# Recognition of a TfoX family protein by an antibody Fv

The site on this alphaproteobacterial TfoX family protein poses a mixed chemical problem. Aromatic and aliphatic side chains lie among charged groups and loop backbone, so an antibody must cover nonpolar surface while giving partners to the polar atoms it takes out of water. All structures and binding outcomes here are predictions from modelling, and none is measured.

Target sequence: MRRSQDFFEIDLATARKPDFVDFLEAEFNRLVKVETLRFFGGWQFRAAGKQFAILMRDVLYFIADPAMRAELEAAGSQPFSYHKDGRLVVVGRYFSAPDDVMDDIDKLHHWTARAINIS

Starting Fv: VH: EVQLVQSGAEVKKPGDSLKISCKGSGYTFEDYAIGWVRQKPGKGLEWMGIISTFLGLERYSPSSLGQVSISVDKSISTAYLQWSSLKASDTAMYYCARIEERYSDGGSSLVFEYWGQGTLVTVSS VL: QSVLTQPPSVSAAPGQKVTISCSGSNSNIGSHGVSWYQQLPETAPKLLIYENNKRPSGIPDRFSGSKSGTSATLGITGLQTGDEADYYCGTLDASLNTYVFGTGTKVTVL

A model of the two together, with the target as the first chain:
């Protein structure tokens, strides 16, 4: 799922933590100790001080190296992108979780473990 | 270690343009926002704005909106503060700071743990 | 307009305790974590306290912070001549969707 320019109303002071963030944090903590922080209008997840995933406008993205990127692309994942000044900006460091991770927790854990090991 | 190194002092005239820099090192630049803080002579700290180093997107304080531009060049881990036309009232010390965005006790917070050394900008006729 | 108000100055003898208040509103201190910054003469600000009462590594425990309602307090015990500086509170403000600093307090060691 591609992010649009709509992400870019930066809301520094938004206080509400979504239930989905709590869910992700709980599932990630089953693998390793995870810290959840804000990330520029969204959320980030760190293990041992290193970011491995972000949640932007309800889409989960993993940090991916070239090998993991190839696997994620094969699963239908897209890089994080947004529009700025009428141009598409692609941030190839982050790739969306495959669509089926929310219906298959073992797949969520698999990709999470992959992303954490890159860090 | 984490360092933010700013460009040197500037002496300018009203109407001049200016771009000052803040280079981050010792950390993953895209993992943290950069903020700019102004301090006019004899005055307190004034928040100017923040930029996502990852998104390249900025938000300004009301007093800075339309007055300055904040930008980044990720390839050299550097943030910028830029004026198209300086005024005498722009005379100030300008600090950059690395910002960690946190959430605790039911609310968001910004933490400015690492600061640059400051860039003194003097604008006089 | 959201303004974080601090006393302009406080003073005490070496070894004494000072407290610095920071008065805000529900849109800032009441809703968000408060930080405190020390600015020694002719230097950049330095983080002393974050998230109301937490100290970053390297900050001695004679610096403490607390928050009650819409007010925050910085405490400095065992005052030393090297503590002579300006001190600022800071936090987010929901109504402005921006960061705000307090008006600043000069600490003088007598």
């Amino acid at each position: 799922m591609r992010r649009s320019q709509d992400f870019f109303e930066i809301d520094l002071a938004t206080a509400r933590k979504p239930d989905f963030v709590d869910f992700l944090e709980a599932e990630f903590n089953r693998l390793v100790k995870v810290e959840t922080l804000r990330f520029f209008g969204g959320w980030q997840f760190r293990a041992a001080g290193k970011q491995f995933a972000i949640l932007m406008r309800d889409v989960l993205y993993f940090i991916a190296d070239p090998a993991m990127r190839a696997e994620l692309e094969a699963a239908g994942s897209q890089p994080f992108s947004y529009h700025k000044d009428g141009r598409l900006v692609v941030v190839g460091r982050y790739f969306s979780a495959p669509d089926d991770v929310m219906d298959d927790i073992d797949k969520l854990h698999h990709w999470t473990a992959r992303a954490i090991n890159i860090s | 270690e984490v360092q933010l190194v700013q460009s040197g002092a500037e002496v300018k005239k009203p109407g001049d343009s200016l771009k000052i820099s803040c280079k981050g090192s010792g950390y993953t630049f895209e993992d943290y926002a950069i903020g700019w803080v102004r301090q006019k002579p004899g005055k307190g700290l004034e928040w100017m704005g923040i930029i996502s180093t990852f998104l390249g997107l900025e938000r300004y304080s009301p007093s800075s909106l339309g007055q300055v531009s904040i930008s980044v060049d990720k390839s050299i881990s550097t943030a910028y503060l830029q004026w198209s036309s300086l005024k005498a009232s722009d005379t100030a010390m300008y600090y950059c700071a690395r910002i960690e965005e946190r959430y605790s006790d039911g609310g968001s917070s910004l933490v400015f743990e690492y600061w640059g050394q400051g860039t003194l900008v003097t604008v006089s006729s | 307009q959201s303004v974080l108000t601090q006393p302009p100055s406080v003073s005490a003898a070496p070894g004494q305790k000072v407290t610095i208040s920071c008065s805000g509103s529900n849109s800032n201190i009441g809703s968000h974590g408060v930080s405190w910054y020390q600015q020694l003469p002719e230097t950049a600000p330095k983080l002393l306290i974050y998230e109301n009462n937490k100290r970053p590594s390297g900050i001695p425990d004679r610096f403490s912070g607390s928050k009650s309602g819409t007010s925050a307090t910085l405490g400095i015990t065992g005052l030393q001549t090297g503590d002579e500086a300006d001190y600022y509170c800071g936090t987010l403000d929901a109504s402005l969707n921006t960061y705000v600093f307090g008006t600043g307090t000069k600490v003088t060691v007598l």

Numbering is sequential along each chain. Antibody residues are marked heavy or light, and unmarked residues belong to the target. Each variant is built on and compared with the best design so far, called the incumbent.

1. Heavy E30W replaces a CDR-H1 glutamate that only grazes F39 and R93. In this variant, the predicted interaction with the target is preserved, and the starting design remains the incumbent. The tryptophan lies against R93. Aromatic rings can pair well with arginine, but this contact seems to bring no net gain.

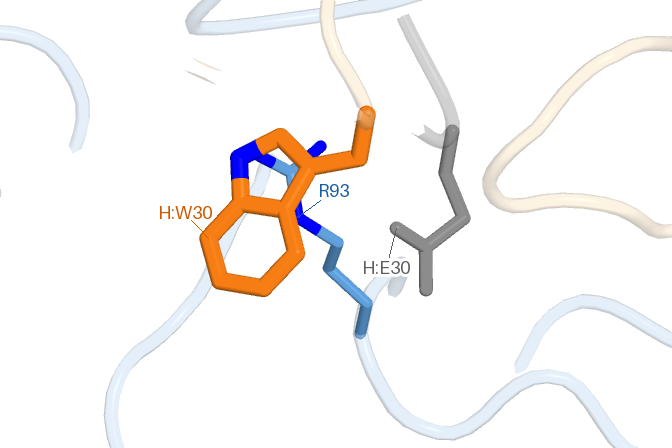
Heavy E30W beside target R93, with the old side chain gray, the new one orange and the target's residues blue. In every panel, a dashed line is a polar contact in that particular model; the text goes by what most predictions agree on, which may be fewer bonds.

2. Heavy R59L changes a CDR-H2 arginine that rests on I10 and L12. The substitution conserves the computed affinity and is not retained. Leucine keeps the L12 contact but leaves I10, suggesting that in this design the arginine serves mainly as hydrocarbon surface.

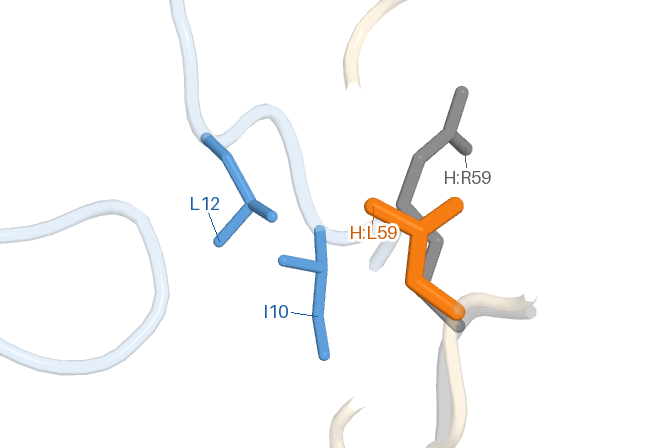
Heavy R59L with target I10 and L12.

3. Light A94K alters a CDR-L3 alanine in faint contact with A13. The modelled complex seems about as tightly bound, and the incumbent stands. Lysine makes no lasting contact with the target, so its charge probably stays in solvent.

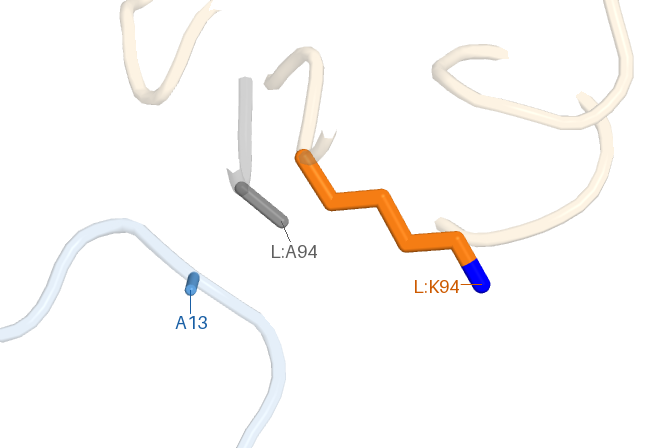
Light A94K near target A13.

4. Heavy A33K and heavy G56R are introduced together. The CDR-H1 alanine sits against F40, and the CDR-H2 glycine hydrogen-bonds through its backbone to K84. Versus the incumbent, this variant is predicted to be a far weaker binder and is discarded. Modelling finds no reliable binding arrangement. Lysine may crowd F40, or arginine may strain the loop and repel K84, but the effects cannot be separated.

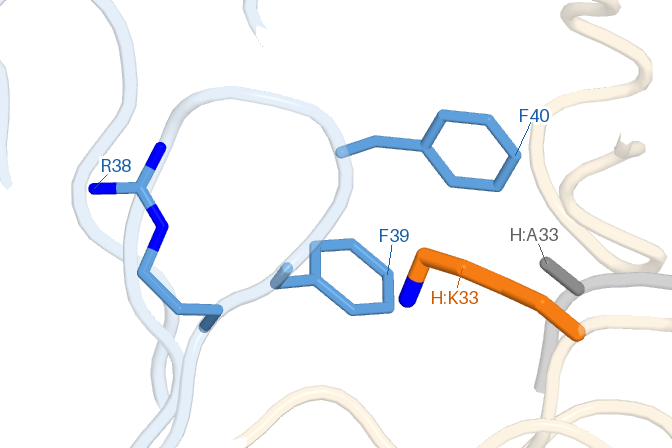
Heavy A33K with target R38, F39 and F40.

5. Heavy E101Q neutralizes a CDR-H3 glutamate that lies along R38, F39 and F40 and hydrogen-bonds to the F40 backbone. Predicted binding stays level, so glutamate remains. Glutamine loses the packing on the phenylalanines but keeps the R38 contact and the hydrogen bond. The ability to accept that bond appears to matter more than the negative charge.

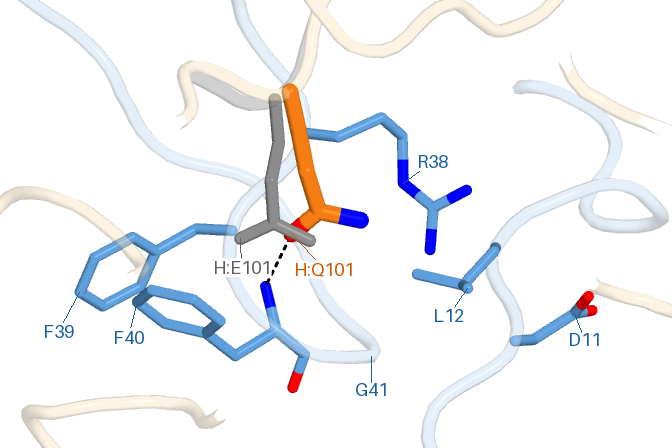
Heavy E101Q among target D11, L12, R38, F39, F40 and G41.

6. Light T98I replaces a CDR-L3 threonine that just brushes L12. With it installed, the Fv is expected to be an equivalent binder, and the incumbent is unchanged. Isoleucine finds no stable contact, so the added hydrophobicity probably goes unused.

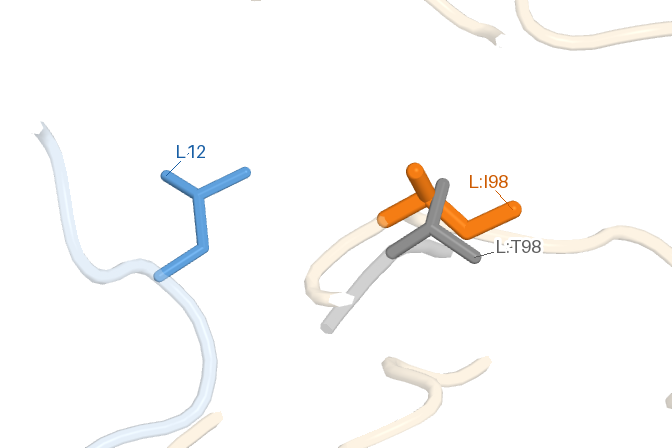
Light T98I near target L12.

7. Heavy R59V returns to the arginine over I10 and L12. The modelled interaction is preserved, and the substitution is not adopted. Valine touches both residues, while heavy F54 and heavy L55 rearrange their aromatic contacts. As with leucine, a nonpolar side chain seems sufficient here without being better.

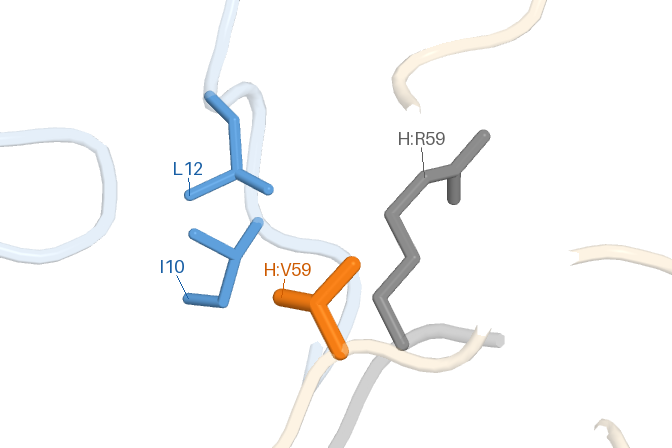
Heavy R59V with target I10 and L12.

8. Heavy L55S shortens a CDR-H2 leucine that nestles against F8, F80 and Y82, with a backbone hydrogen bond to Y82. The computed affinity is compromised, and leucine stays. Serine keeps both interactions with Y82 but no longer reaches F8 or F80. The likely cost is leaving this aromatic cluster poorly covered.

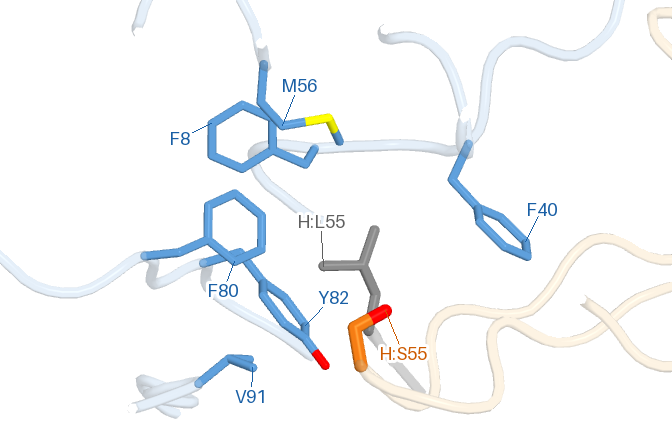
Heavy L55S amid target F8, F40, M56, F80, Y82 and V91.

9. Heavy L57K is paired with light A94S. The CDR-H2 leucine contacts F8, Y82 and K84, whereas the alanine hardly reaches A13. The modelled complex seems more tightly bound, and this variant becomes the incumbent. Lysine retains only the F8 contact, serine settles against A13, and heavy F54 gains packing on F40 and a backbone hydrogen bond to Y82. A better seating of CDR-H2 may be responsible, but neither substitution can be credited alone.

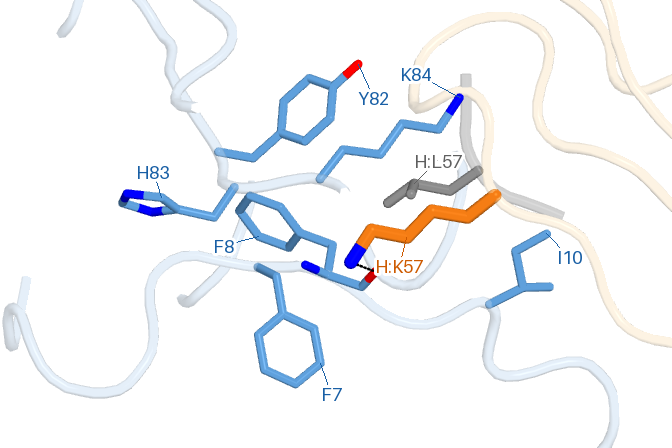
Heavy L57K with target F7, F8, I10, Y82, H83 and K84.

10. Heavy F54L changes a CDR-H2 phenylalanine surrounded by F39, F40, F80, V91 and Y94. The variant is predicted to be a much stronger binder and takes over as incumbent. Leucine gives up F80 but keeps the other neighbours and the backbone bond to Y82. Elsewhere, heavy E30 forms a salt bridge with R93, and heavy A33 leaves F40. The smaller, more flexible side chain may fit this hollow with less strain, although the contacts alone do not explain so large a gain.

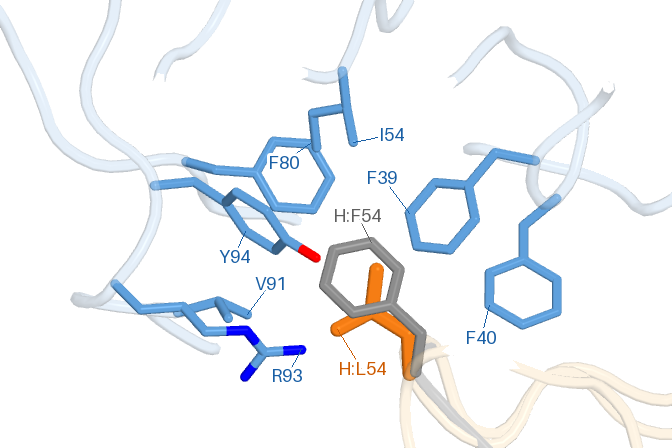
Heavy F54L among target F39, F40, I54, F80, V91, R93 and Y94.

11. Heavy S52L enlarges a CDR-H2 serine that touches I10 and F40. Predicted binding falls, and serine is kept. Leucine has the same neighbours, but contacts are lost between heavy Y32 and R46, heavy R59 and L12, and heavy E101 and F40. Despite new contacts from heavy S108, the extra bulk probably displaces more than it adds.

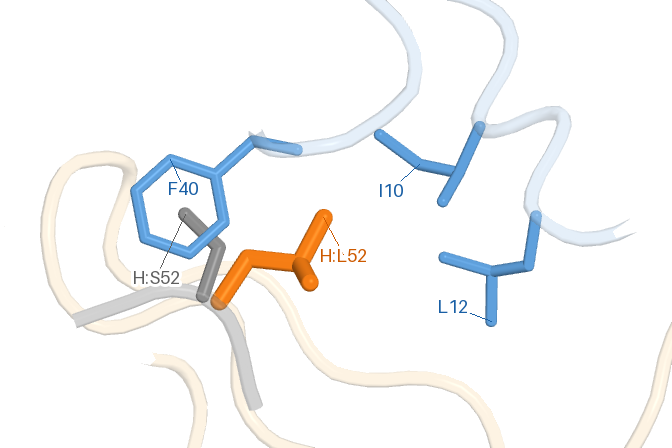
Heavy S52L with target I10, L12 and F40.

12. Heavy E101R reverses the charge of the glutamate that now lies against R38 and F40 and hydrogen-bonds to the backbone of each. The Fv is expected to prove a greatly inferior binder, so the incumbent stands. No dependable model of the complex emerges. Unlike glutamate or glutamine, the arginine side chain cannot accept the hydrogen bond from F40, and it would probably bring bulk and positive charge next to R38.

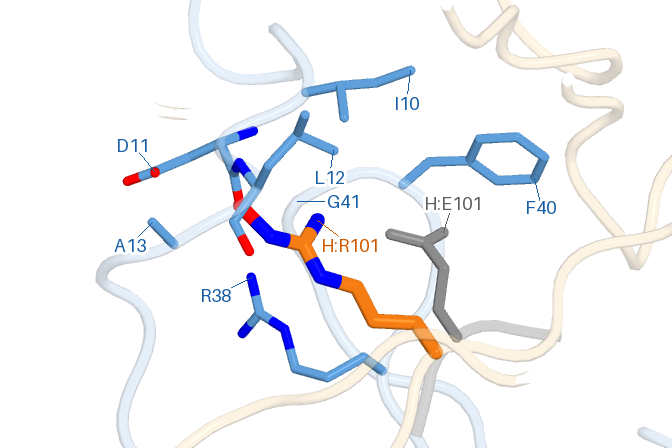
Heavy E101R among target I10, D11, L12, A13, R38, F40 and G41.

13. Heavy R59K is combined with heavy R102F. The first arginine rests on L12, while the second, in CDR-H3, lies on L37 and forms a salt bridge with E35. The computed interaction is greatly weakened, and the pair is rejected. Both new residues keep the nonpolar contacts, but the bridge to E35 disappears. Its loss is the likelier cause, given the earlier tolerance at heavy 59, though neither substitution is tested alone.

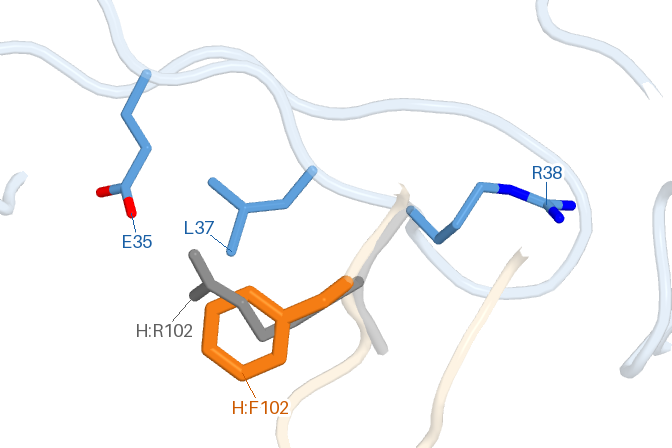
Heavy R102F with target E35, L37 and R38.

14. Heavy L55F places a ring where leucine meets F8, F80 and Y82. The predicted affinity is improved, making this variant the incumbent. Phenylalanine keeps those neighbours and also reaches F40 and M56, although heavy L54 leaves Y94 and heavy G56 loses its bond to K84. The progression from serine to leucine to phenylalanine suggests that this cluster rewards fuller nonpolar coverage.

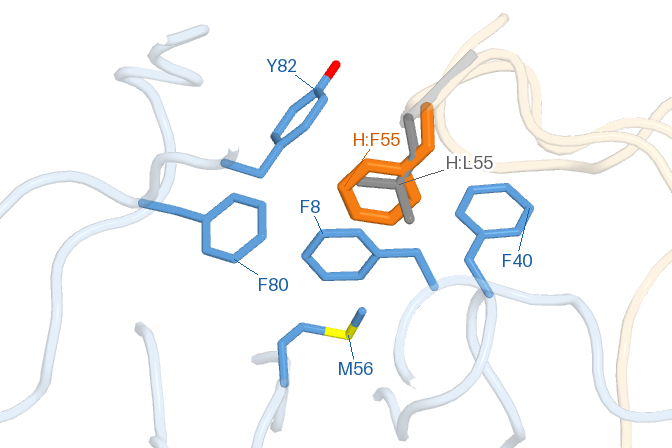
Heavy L55F amid target F8, F40, M56, F80 and Y82.

15. Heavy S108H replaces a CDR-H3 serine that touches D11 and hydrogen-bonds to D11 and R38. The modelled complex seems about as tightly bound, so serine stays. Histidine bonds to the D11 backbone and lies against both residues. The new packing plausibly offsets the lost hydrogen bond to R38.

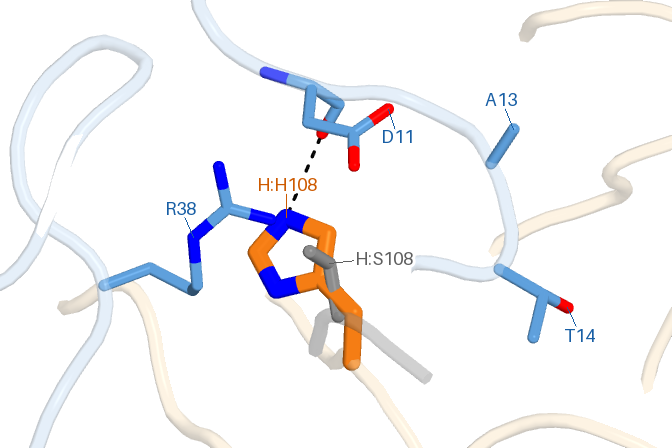
Heavy S108H with target D11, A13, T14 and R38.

16. Heavy I50M exchanges a branched CDR-H2 residue lying on I10 for a longer, unbranched one. The variant is predicted to be the weaker binder and is set aside. Methionine reaches both I10 and L12, but heavy S52 leaves I10, and hydrogen bonds are lost from heavy R59 to the I10 backbone and from heavy S108 to D11. Heavy E100 also approaches the like-charged E35. These disturbances probably outweigh the added packing.

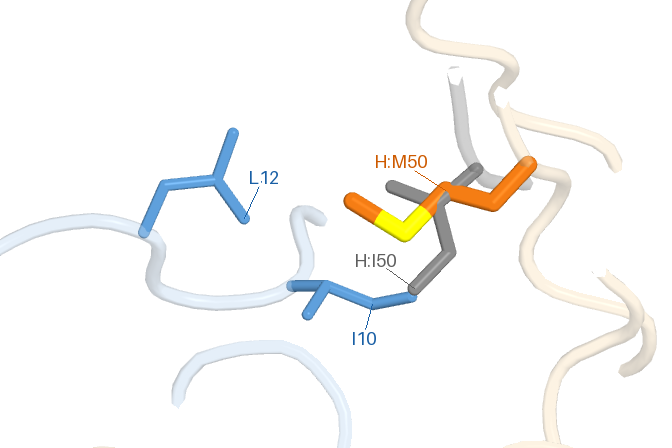
Heavy I50M with target I10 and L12.

The best design overall carries heavy F54L, heavy L55F, heavy L57K and light A94S. It is predicted to bind far better than the starting Fv, and its interface is modelled with confidence.

Final Fv: VH: EVQLVQSGAEVKKPGDSLKISCKGSGYTFEDYAIGWVRQKPGKGLEWMGIISTLFGKERYSPSSLGQVSISVDKSISTAYLQWSSLKASDTAMYYCARIEERYSDGGSSLVFEYWGQGTLVTVSS VL: QSVLTQPPSVSAAPGQKVTISCSGSNSNIGSHGVSWYQQLPETAPKLLIYENNKRPSGIPDRFSGSKSGTSATLGITGLQTGDEADYYCGTLDSSLNTYVFGTGTKVTVL

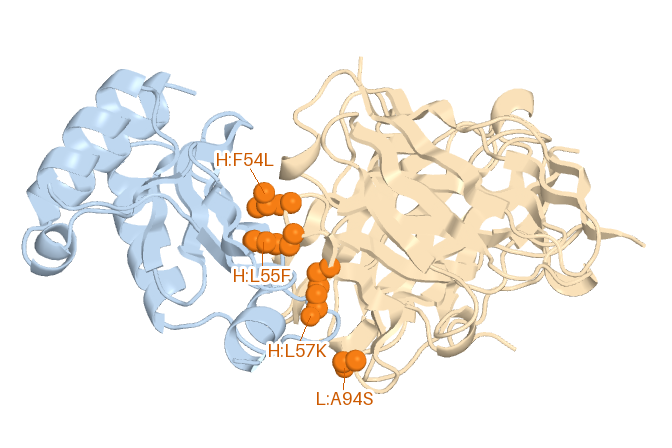
The final complex, with the target pale blue, the Fv pale orange and the side chains that differ from the start shown as orange spheres.

Against this target, the predictions favor a CDR-H2 whose nonpolar side chains match the space available. Heavy 54 prefers leucine against F39, F40 and V91, while heavy 55 prefers phenylalanine among F8, F40, M56, F80 and Y82. Beside I10, a small serine at heavy 52 and isoleucine at heavy 50 are favored.

Polar contacts surround this core. Heavy 101 appears to need a hydrogen-bond acceptor for the F40 backbone, and heavy R102 is best left paired with E35. The final model also pairs heavy E100 with R46, heavy E30 with R93, and heavy K57 and heavy R59 with E9, while heavy Y103 lies against K17, R38 and W43. The separate worth of these pairings in the final design is untested.

The predictions disfavor serine at heavy 55, leucine at heavy 52, methionine at heavy 50, arginine at heavy 101, and large cations introduced together at heavy 33 and 56. Extra bulk at marginal contacts such as heavy 30, light 94 and light 98 offers no computed gain.